# Shaping a minibinder against a Rickettsia acyl carrier protein

The target is the acyl carrier protein of Rickettsia, a small protein that carries growing acyl chains during fatty acid synthesis. The site is mostly helical, with adjoining loops, and mixes many acidic side chains with several nonpolar ones.

Target sequence: MEFKIMSKVDNIEQKVIKVIADNQGKKIEEISVDSRFAEDLGVDSLSTVEIMMEIEKEFGVDVPDEEATKIKKVADVVNYIKEHKS

Starting minibinder, 93 residues: RRRLRALLLRGLDEDSADYRFARRLYRAVVGAADRYGLDDELDDAAERFEQGDYDPATFAYDFLRLVFPAERVEEIFARLRARAREWARRRAQ

Backbone model:
């Protein structure tokens, strides 16, 4: 009867989206987990480095360069964090 | 591209600020080459870097200036450098 709700997963998505929105000057409603950085959000290559730097600091993670080059959409970031936080 | 990463990180202690900064430079350079179609320019610059005694930051700066204005590259480099130093201080504690 005492189920623990995994609210941290929802929080992760919201925090990632907020970092991207703040960096790009966009509203959070404009960004979803399915959004692709280049094709859907128009994020340039330097902004991508900035965003990932901020995400790494926010969540206390270090994304290896090989994994970072595979990140193409918001879900990729969220999934990496879920696998490596705590 | 894996060769370029190895060249940028060559001789650097993986716990150092220089190592972390060079990793970010690598990401920035590869990202720009991919996004803006600069693979030939990157190959040429990487060959000169491999054969010369160039500083990694100077290499990355010159390459990124092909696409970005000086102010933006300088601002990003300052941020990346500051974060790398902060990170290294925490690991030294």

All structures and effects on binding come from a computational model, not from measurement. Each variant is made from the best design so far, the incumbent, and compared with it. Target residues are always identified as such; all others belong to the binder.

## The faces of helices 2 and 5

What does R27D, a charge reversal in helix 2, do to the starting design?

Result: The substitution is predicted to be strongly deleterious and is dropped. Arg27 forms salt bridges with target Glu56 and Asp65, hydrogen-bonds to the backbone of target Val63 and rests against target Ala68. Aspartate, short and negatively charged, holds none of these, and neighbouring Tyr26 also loses touch with target Asp65.

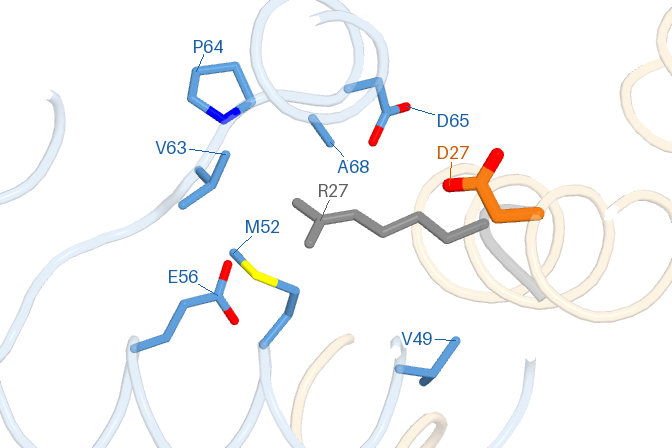
R27D, with the old side chain in gray, the new one in orange, and target residues including Glu56, Val63 and Asp65 in blue. Throughout, dashed lines are the polar contacts of just the one model drawn; only those that persist from model to model count as bonds in the text.

How does the design respond to R24W in helix 2 together with I76S in helix 5?

Result: Predicted to be beneficial, this variant becomes the incumbent. Position 24 trades a salt bridge with target Glu56 for nonpolar contact with target Val49 and Met53, a plausible seat for an aromatic ring. Ser76 still meets target Leu46 and now hydrogen-bonds to target Glu50, while Arg20 loses its bridge to target Glu56. Neither substitution can be credited alone.

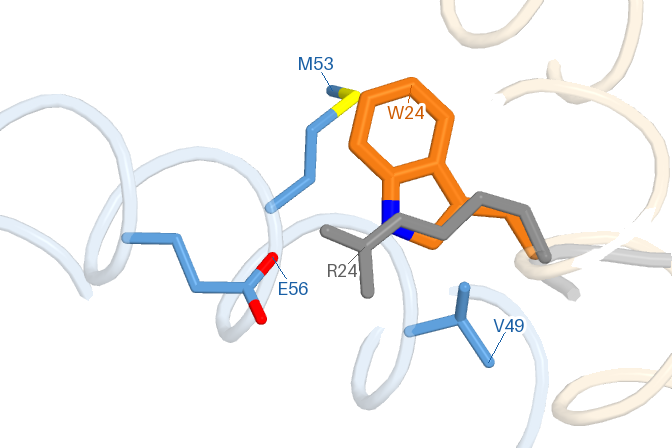
R24W beside target Val49, Met53 and Glu56.

What about R90K, near the end of helix 5?

Result: The exchange is predicted to be neutral, so Arg90 stays. Either side chain puts a positive charge near target Lys57, presumably leaving any repulsion as it was.

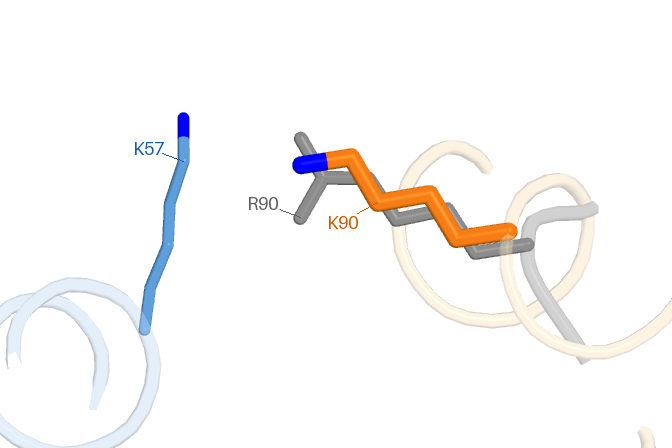
R90K beside target Lys57.

What happens when helix 5 takes two methionines, S76M and L80M?

Result: The pair is predicted to be beneficial, and both are carried forward. Met76 gives up the serine's hydrogen bond and lies across target Leu46, Val49 and Glu50. Met80 keeps the leucine's contact with target Met53, though positions 80 and 24 both lose target Val49. Flexible nonpolar chains may fit this surface more closely, but their separate shares are unknown.

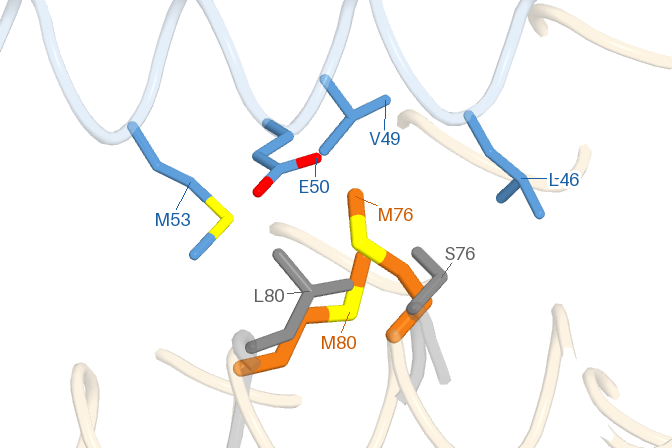
S76M and L80M with target Leu46, Val49, Glu50 and Met53.

Back in helix 2, how does Y26D fare?

Result: It is predicted to be deleterious, and Tyr26 remains. A ring that leans on target Asp65 becomes a carboxylate that probably repels it. Tyr36 gains a hydrogen bond to the backbone of target Ser45, but Arg23, Val30 and Arg83 lose packing against target Asp65, Thr69 and Met53, respectively.

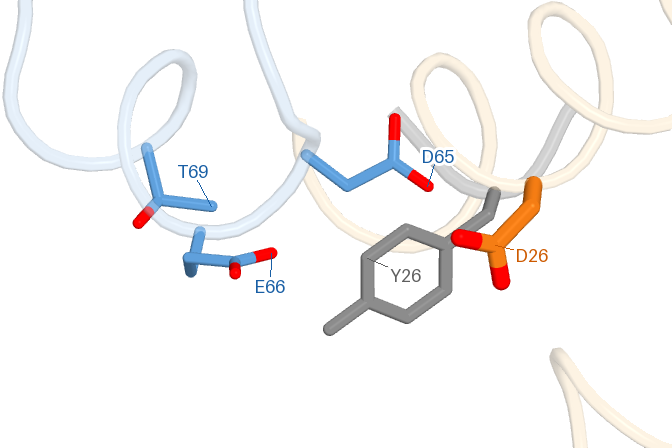
Y26D near target Asp65, Glu66 and Thr69.

What follows from M76Q, which gives helix 5 a polar side chain of similar length?

Result: The prediction is deleterious, leaving Met76 in place. Glutamine keeps target Leu46 and hydrogen-bonds to target Glu50 but loses target Val49, and Arg83 comes away from target Lys57. Nonpolar packing seems worth more here than a hydrogen bond, which suggests that the earlier Ser76 variant owed its gain to Trp24.

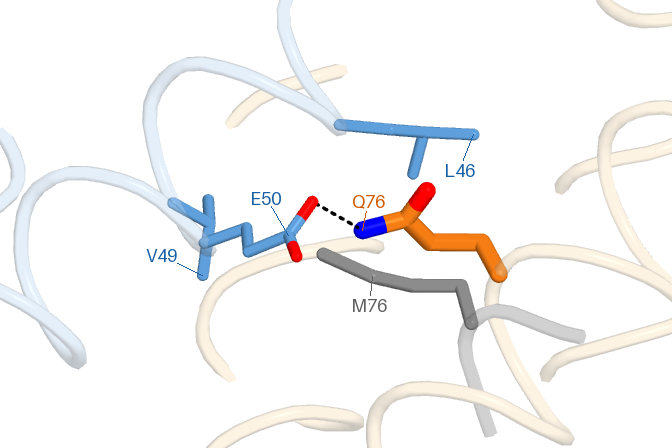
M76Q with target Leu46, Val49 and Glu50.

And two conservative substitutions in helix 2, R23K and W24Y?

Result: Together they are predicted to be neutral, and the incumbent stands. Lys23 keeps the salt bridge with target Asp65 but lacks the arginine's links to target Asp62 and the target Val63 backbone. Tyr24 covers target Met53 as tryptophan does, while Met76 slips off target Val49. Each substitution may matter little, or their effects may cancel.

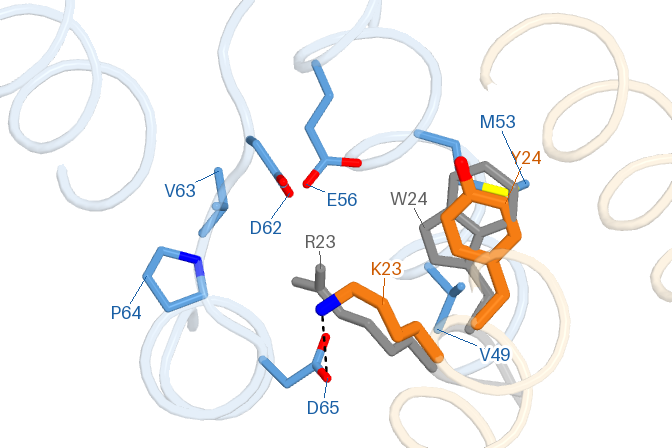
R23K and W24Y with target Met53, Asp62, Val63 and Asp65.

## The middle of the interface and its flanks

Suppose helix 2 receives W24M and R35W: what then?

Result: This variant is predicted to be deleterious and is set aside. Met24 still touches target Met53. Trp35 spreads over target Ala38, Val43, Asp44 and Ser45, but without the arginine's hydrogen bond to the target Val43 backbone, and Met76 loses target Val49. The cost could lie in that missing bond, the missing ring at position 24, or both.

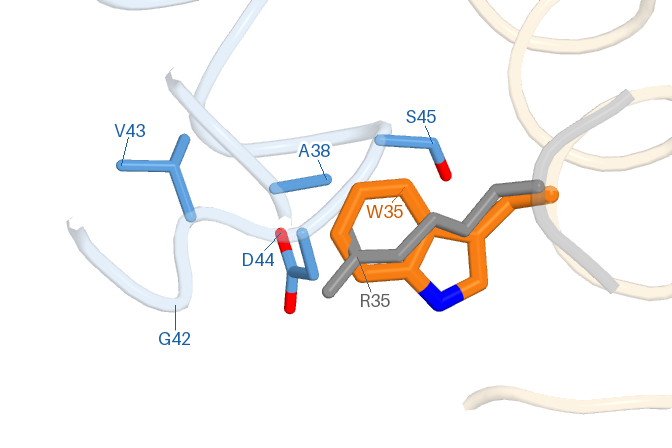
R35W beside target Ala38, Val43, Asp44 and Ser45.

What does a larger side chain do in the middle of helix 2, as in A28Y?

Result: A strongly deleterious effect is predicted, so Ala28 is kept. Alanine only grazes target Leu46 and Val49, whereas tyrosine presses on both and on target Glu50, and the binder shifts. New contacts form elsewhere, but the Arg23 salt bridge and Tyr26 packing with target Asp65 disappear, as does Arg27's contact with target Ala68. The ring probably wedges the binder out of position.

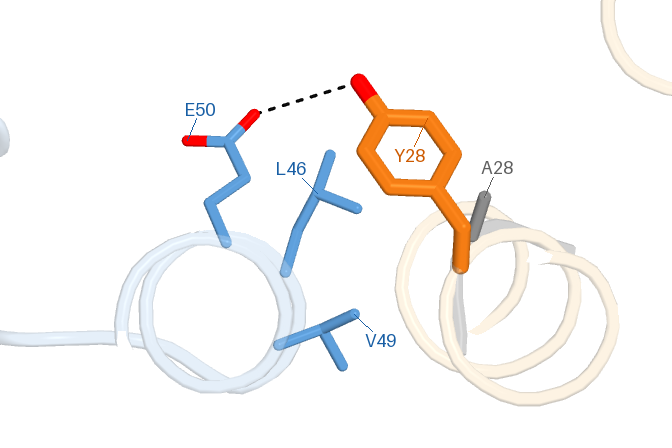
A28Y with target Leu46, Val49 and Glu50, the old binder laid onto the new pose.

How do R5E in helix 1 and F68M in the loop before helix 5 work out?

Result: They are predicted to be strongly deleterious, and neither is retained. In the incumbent, Arg5 pairs with target Asp65 and Phe68 sits against target Asp44 and Leu46. The model cannot place the variant reliably, so its contacts cannot be read. Charge repulsion and the loss of aromatic packing are both possible causes.

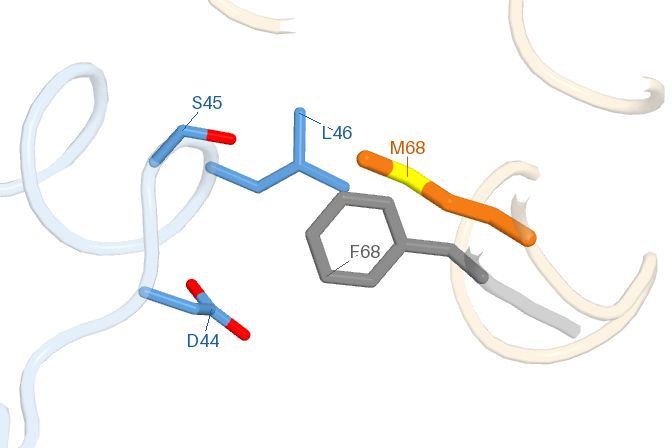
F68M with target Asp44, Ser45 and Leu46.

What comes of replacing two arginines, with R20D in helix 2 and R79L in helix 5?

Result: The combination is predicted to be deleterious, and both arginines stay. Asp20 loses the salt bridge with target Asp62. Leu79 touches target Glu50 and Met53 but cannot pair with the glutamate's charge. Although Tyr26 gains a hydrogen bond to target Glu66, shedding positive charge likely suits this acidic surface poorly.

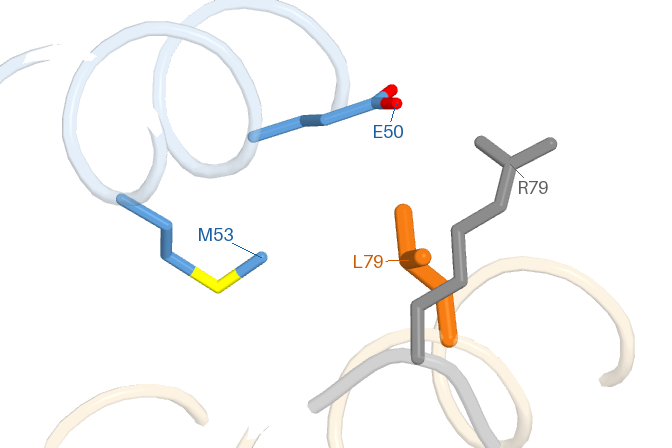
R79L beside target Glu50 and Met53.

What if the substitutions are R5L in helix 1 and R20H in helix 2?

Result: This pair is also predicted to be deleterious and is discarded. Leu5 hardly reaches target Asp65, and His20 finds no lasting partner in place of target Asp62. With no negative charge added, the lost salt bridges are the simplest explanation.

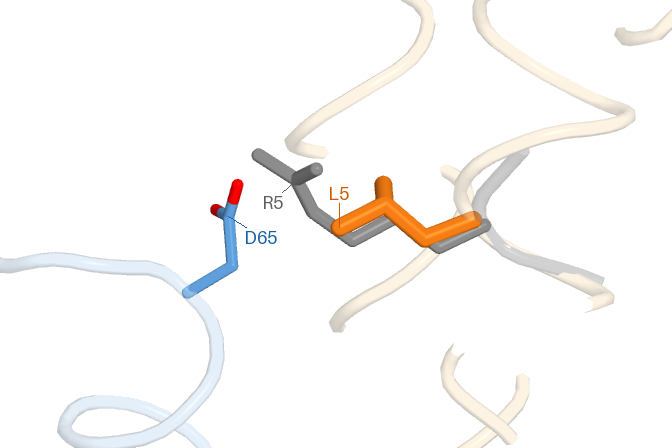
R5L beside target Asp65.

Does one extra methylene in helix 3, D39E, make a difference?

Result: The substitution is predicted to be beneficial and joins the incumbent. Neither side chain makes sustained contact with the target, so direct contacts do not explain the gain. The effect may be indirect, since Tyr26 now packs against and hydrogen-bonds to target Glu66, and Tyr36 settles on target Ser45.

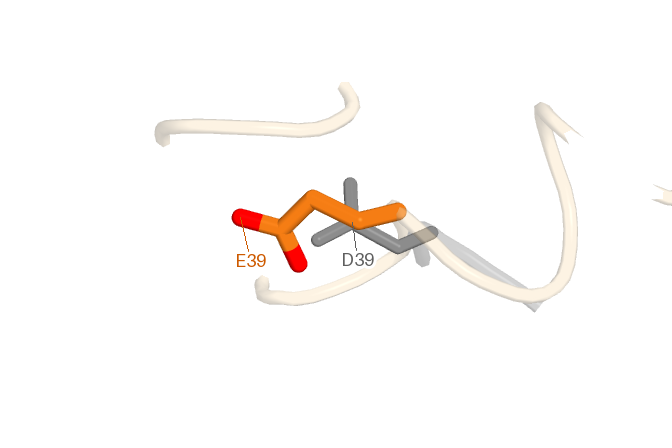
D39E, with no target residue near enough to be drawn.

## Around target Met53, Glu56 and Lys57

How does R27D in helix 2 behave when accompanied by R83H in helix 5?

Result: The variant is predicted to be strongly deleterious and goes no further. Asp27 loses the arginine's salt bridges and backbone hydrogen bond, and sits near the like charge of target Asp65. His83 keeps target Met53 and bonds to its backbone, but gives up a salt bridge with target Glu54. Arg20 and Trp24 gain contacts while Tyr26 and Val30 lose some. Given its effect alone, R27D probably bears much of the cost.

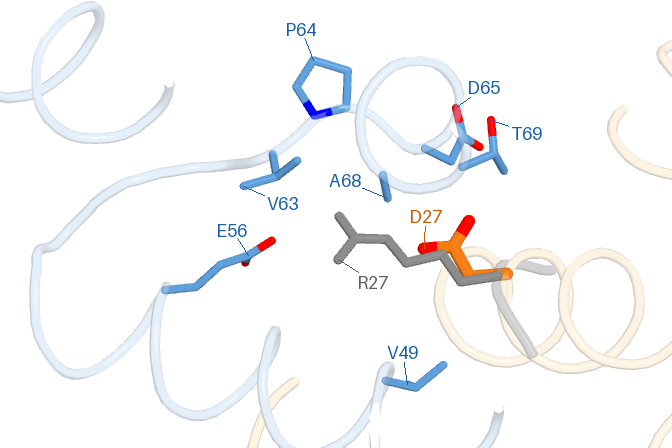
R27D with target Glu56, Val63, Asp65, Ala68 and Thr69.

What does W24Y do by itself in helix 2?

Result: Tyrosine is predicted to be beneficial, giving a new incumbent. Both rings rest on target Met53, but Arg83 now hydrogen-bonds to that residue's backbone, perhaps because the smaller ring lets it settle. R23K may have masked this benefit earlier, although that variant also lacked Glu39.

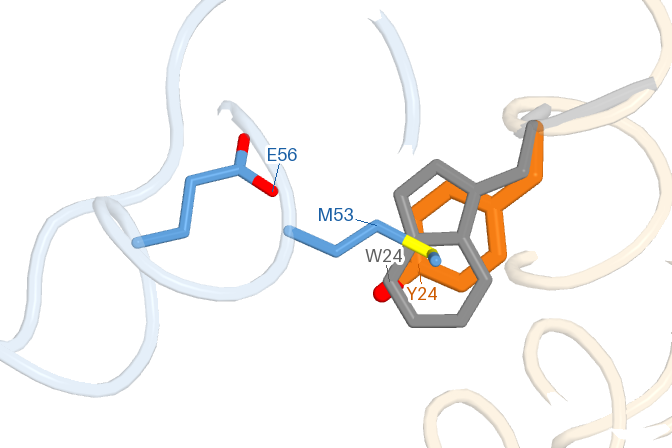
W24Y beside target Met53 and Glu56.

What happens if Y24R and M76I restore the starting residues at these positions in helices 2 and 5?

Result: The reversal is predicted to be strongly deleterious, so Tyr24 and Met76 stay. Arg24 touches target Met53 and bridges to target Glu56, Ile76 keeps target Leu46 and Glu50, and Arg72 gains a bridge to target Glu50. Yet Arg27, Tyr36 and Met80 lose contact with target Thr69, Ser45 and Val49, respectively. Added salt bridges apparently cannot make up for a looser fit.

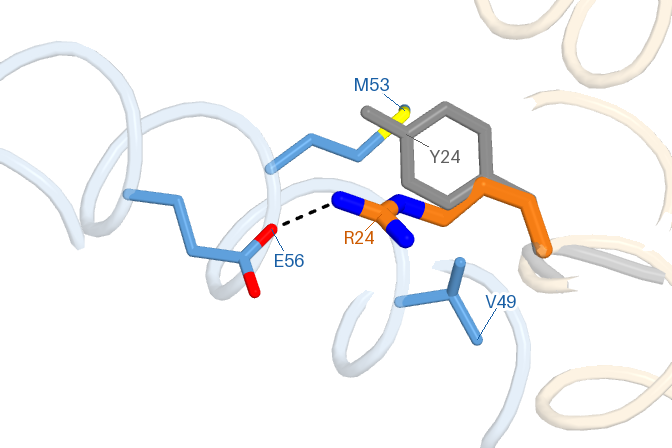
Y24R with target Val49, Met53 and Glu56.

What is the effect of E86Y, farther along helix 5?

Result: It is predicted to be neutral, and Glu86 is retained. Tyrosine still lies against target Lys57 but forfeits the salt bridge. Trp87 gains target Glu56 as Met80 loses target Val49, so gains and losses may balance.

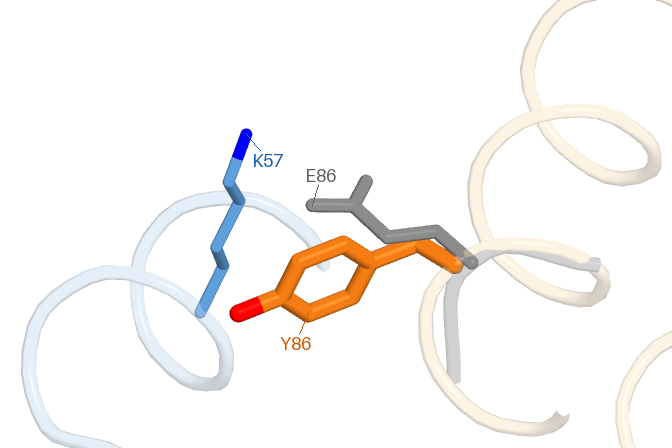
E86Y beside target Lys57.

## The interface as a whole

The best design carries R24Y, D39E, I76M and L80M, a set predicted to be strongly beneficial relative to the start, and its interface is modelled with confidence.

Final sequence: RRRLRALLLRGLDEDSADYRFARYLYRAVVGAADRYGLEDELDDAAERFEQGDYDPATFAYDFLRLVFPAERVEEMFARMRARAREWARRRAQ

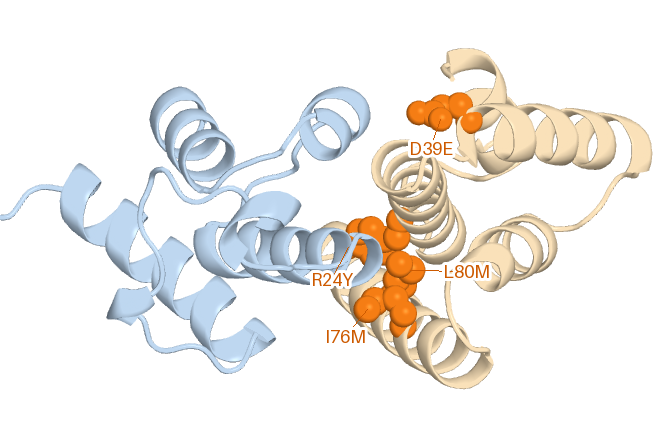
The final complex, with the target in pale blue, the binder in pale orange and the side chains that differ from the start as orange spheres.

The predictions favor a nonpolar centre flanked by positive charge. Over target Leu46, Val49 and Met53, they prefer an aromatic ring at position 24, tyrosine above tryptophan, and methionine at 76. Leu64, Phe68 and Met80 complete this patch, though none is tested alone.

Around it, the clearest preference is for Arg27, facing target Glu56 and Asp65. Arg5, Arg20 and Arg23 serve the target's Asp62 and Asp65, while Arg72 and Arg79 meet its Asp44 and Glu50. Tyr26 is favored over aspartate, and Glu39 helps for reasons that remain unclear.

The predictions argue against acidic residues facing target Asp65, a bulky ring at position 28, stripping away the flanking arginines, and trading central packing for a hydrogen bond or salt bridge.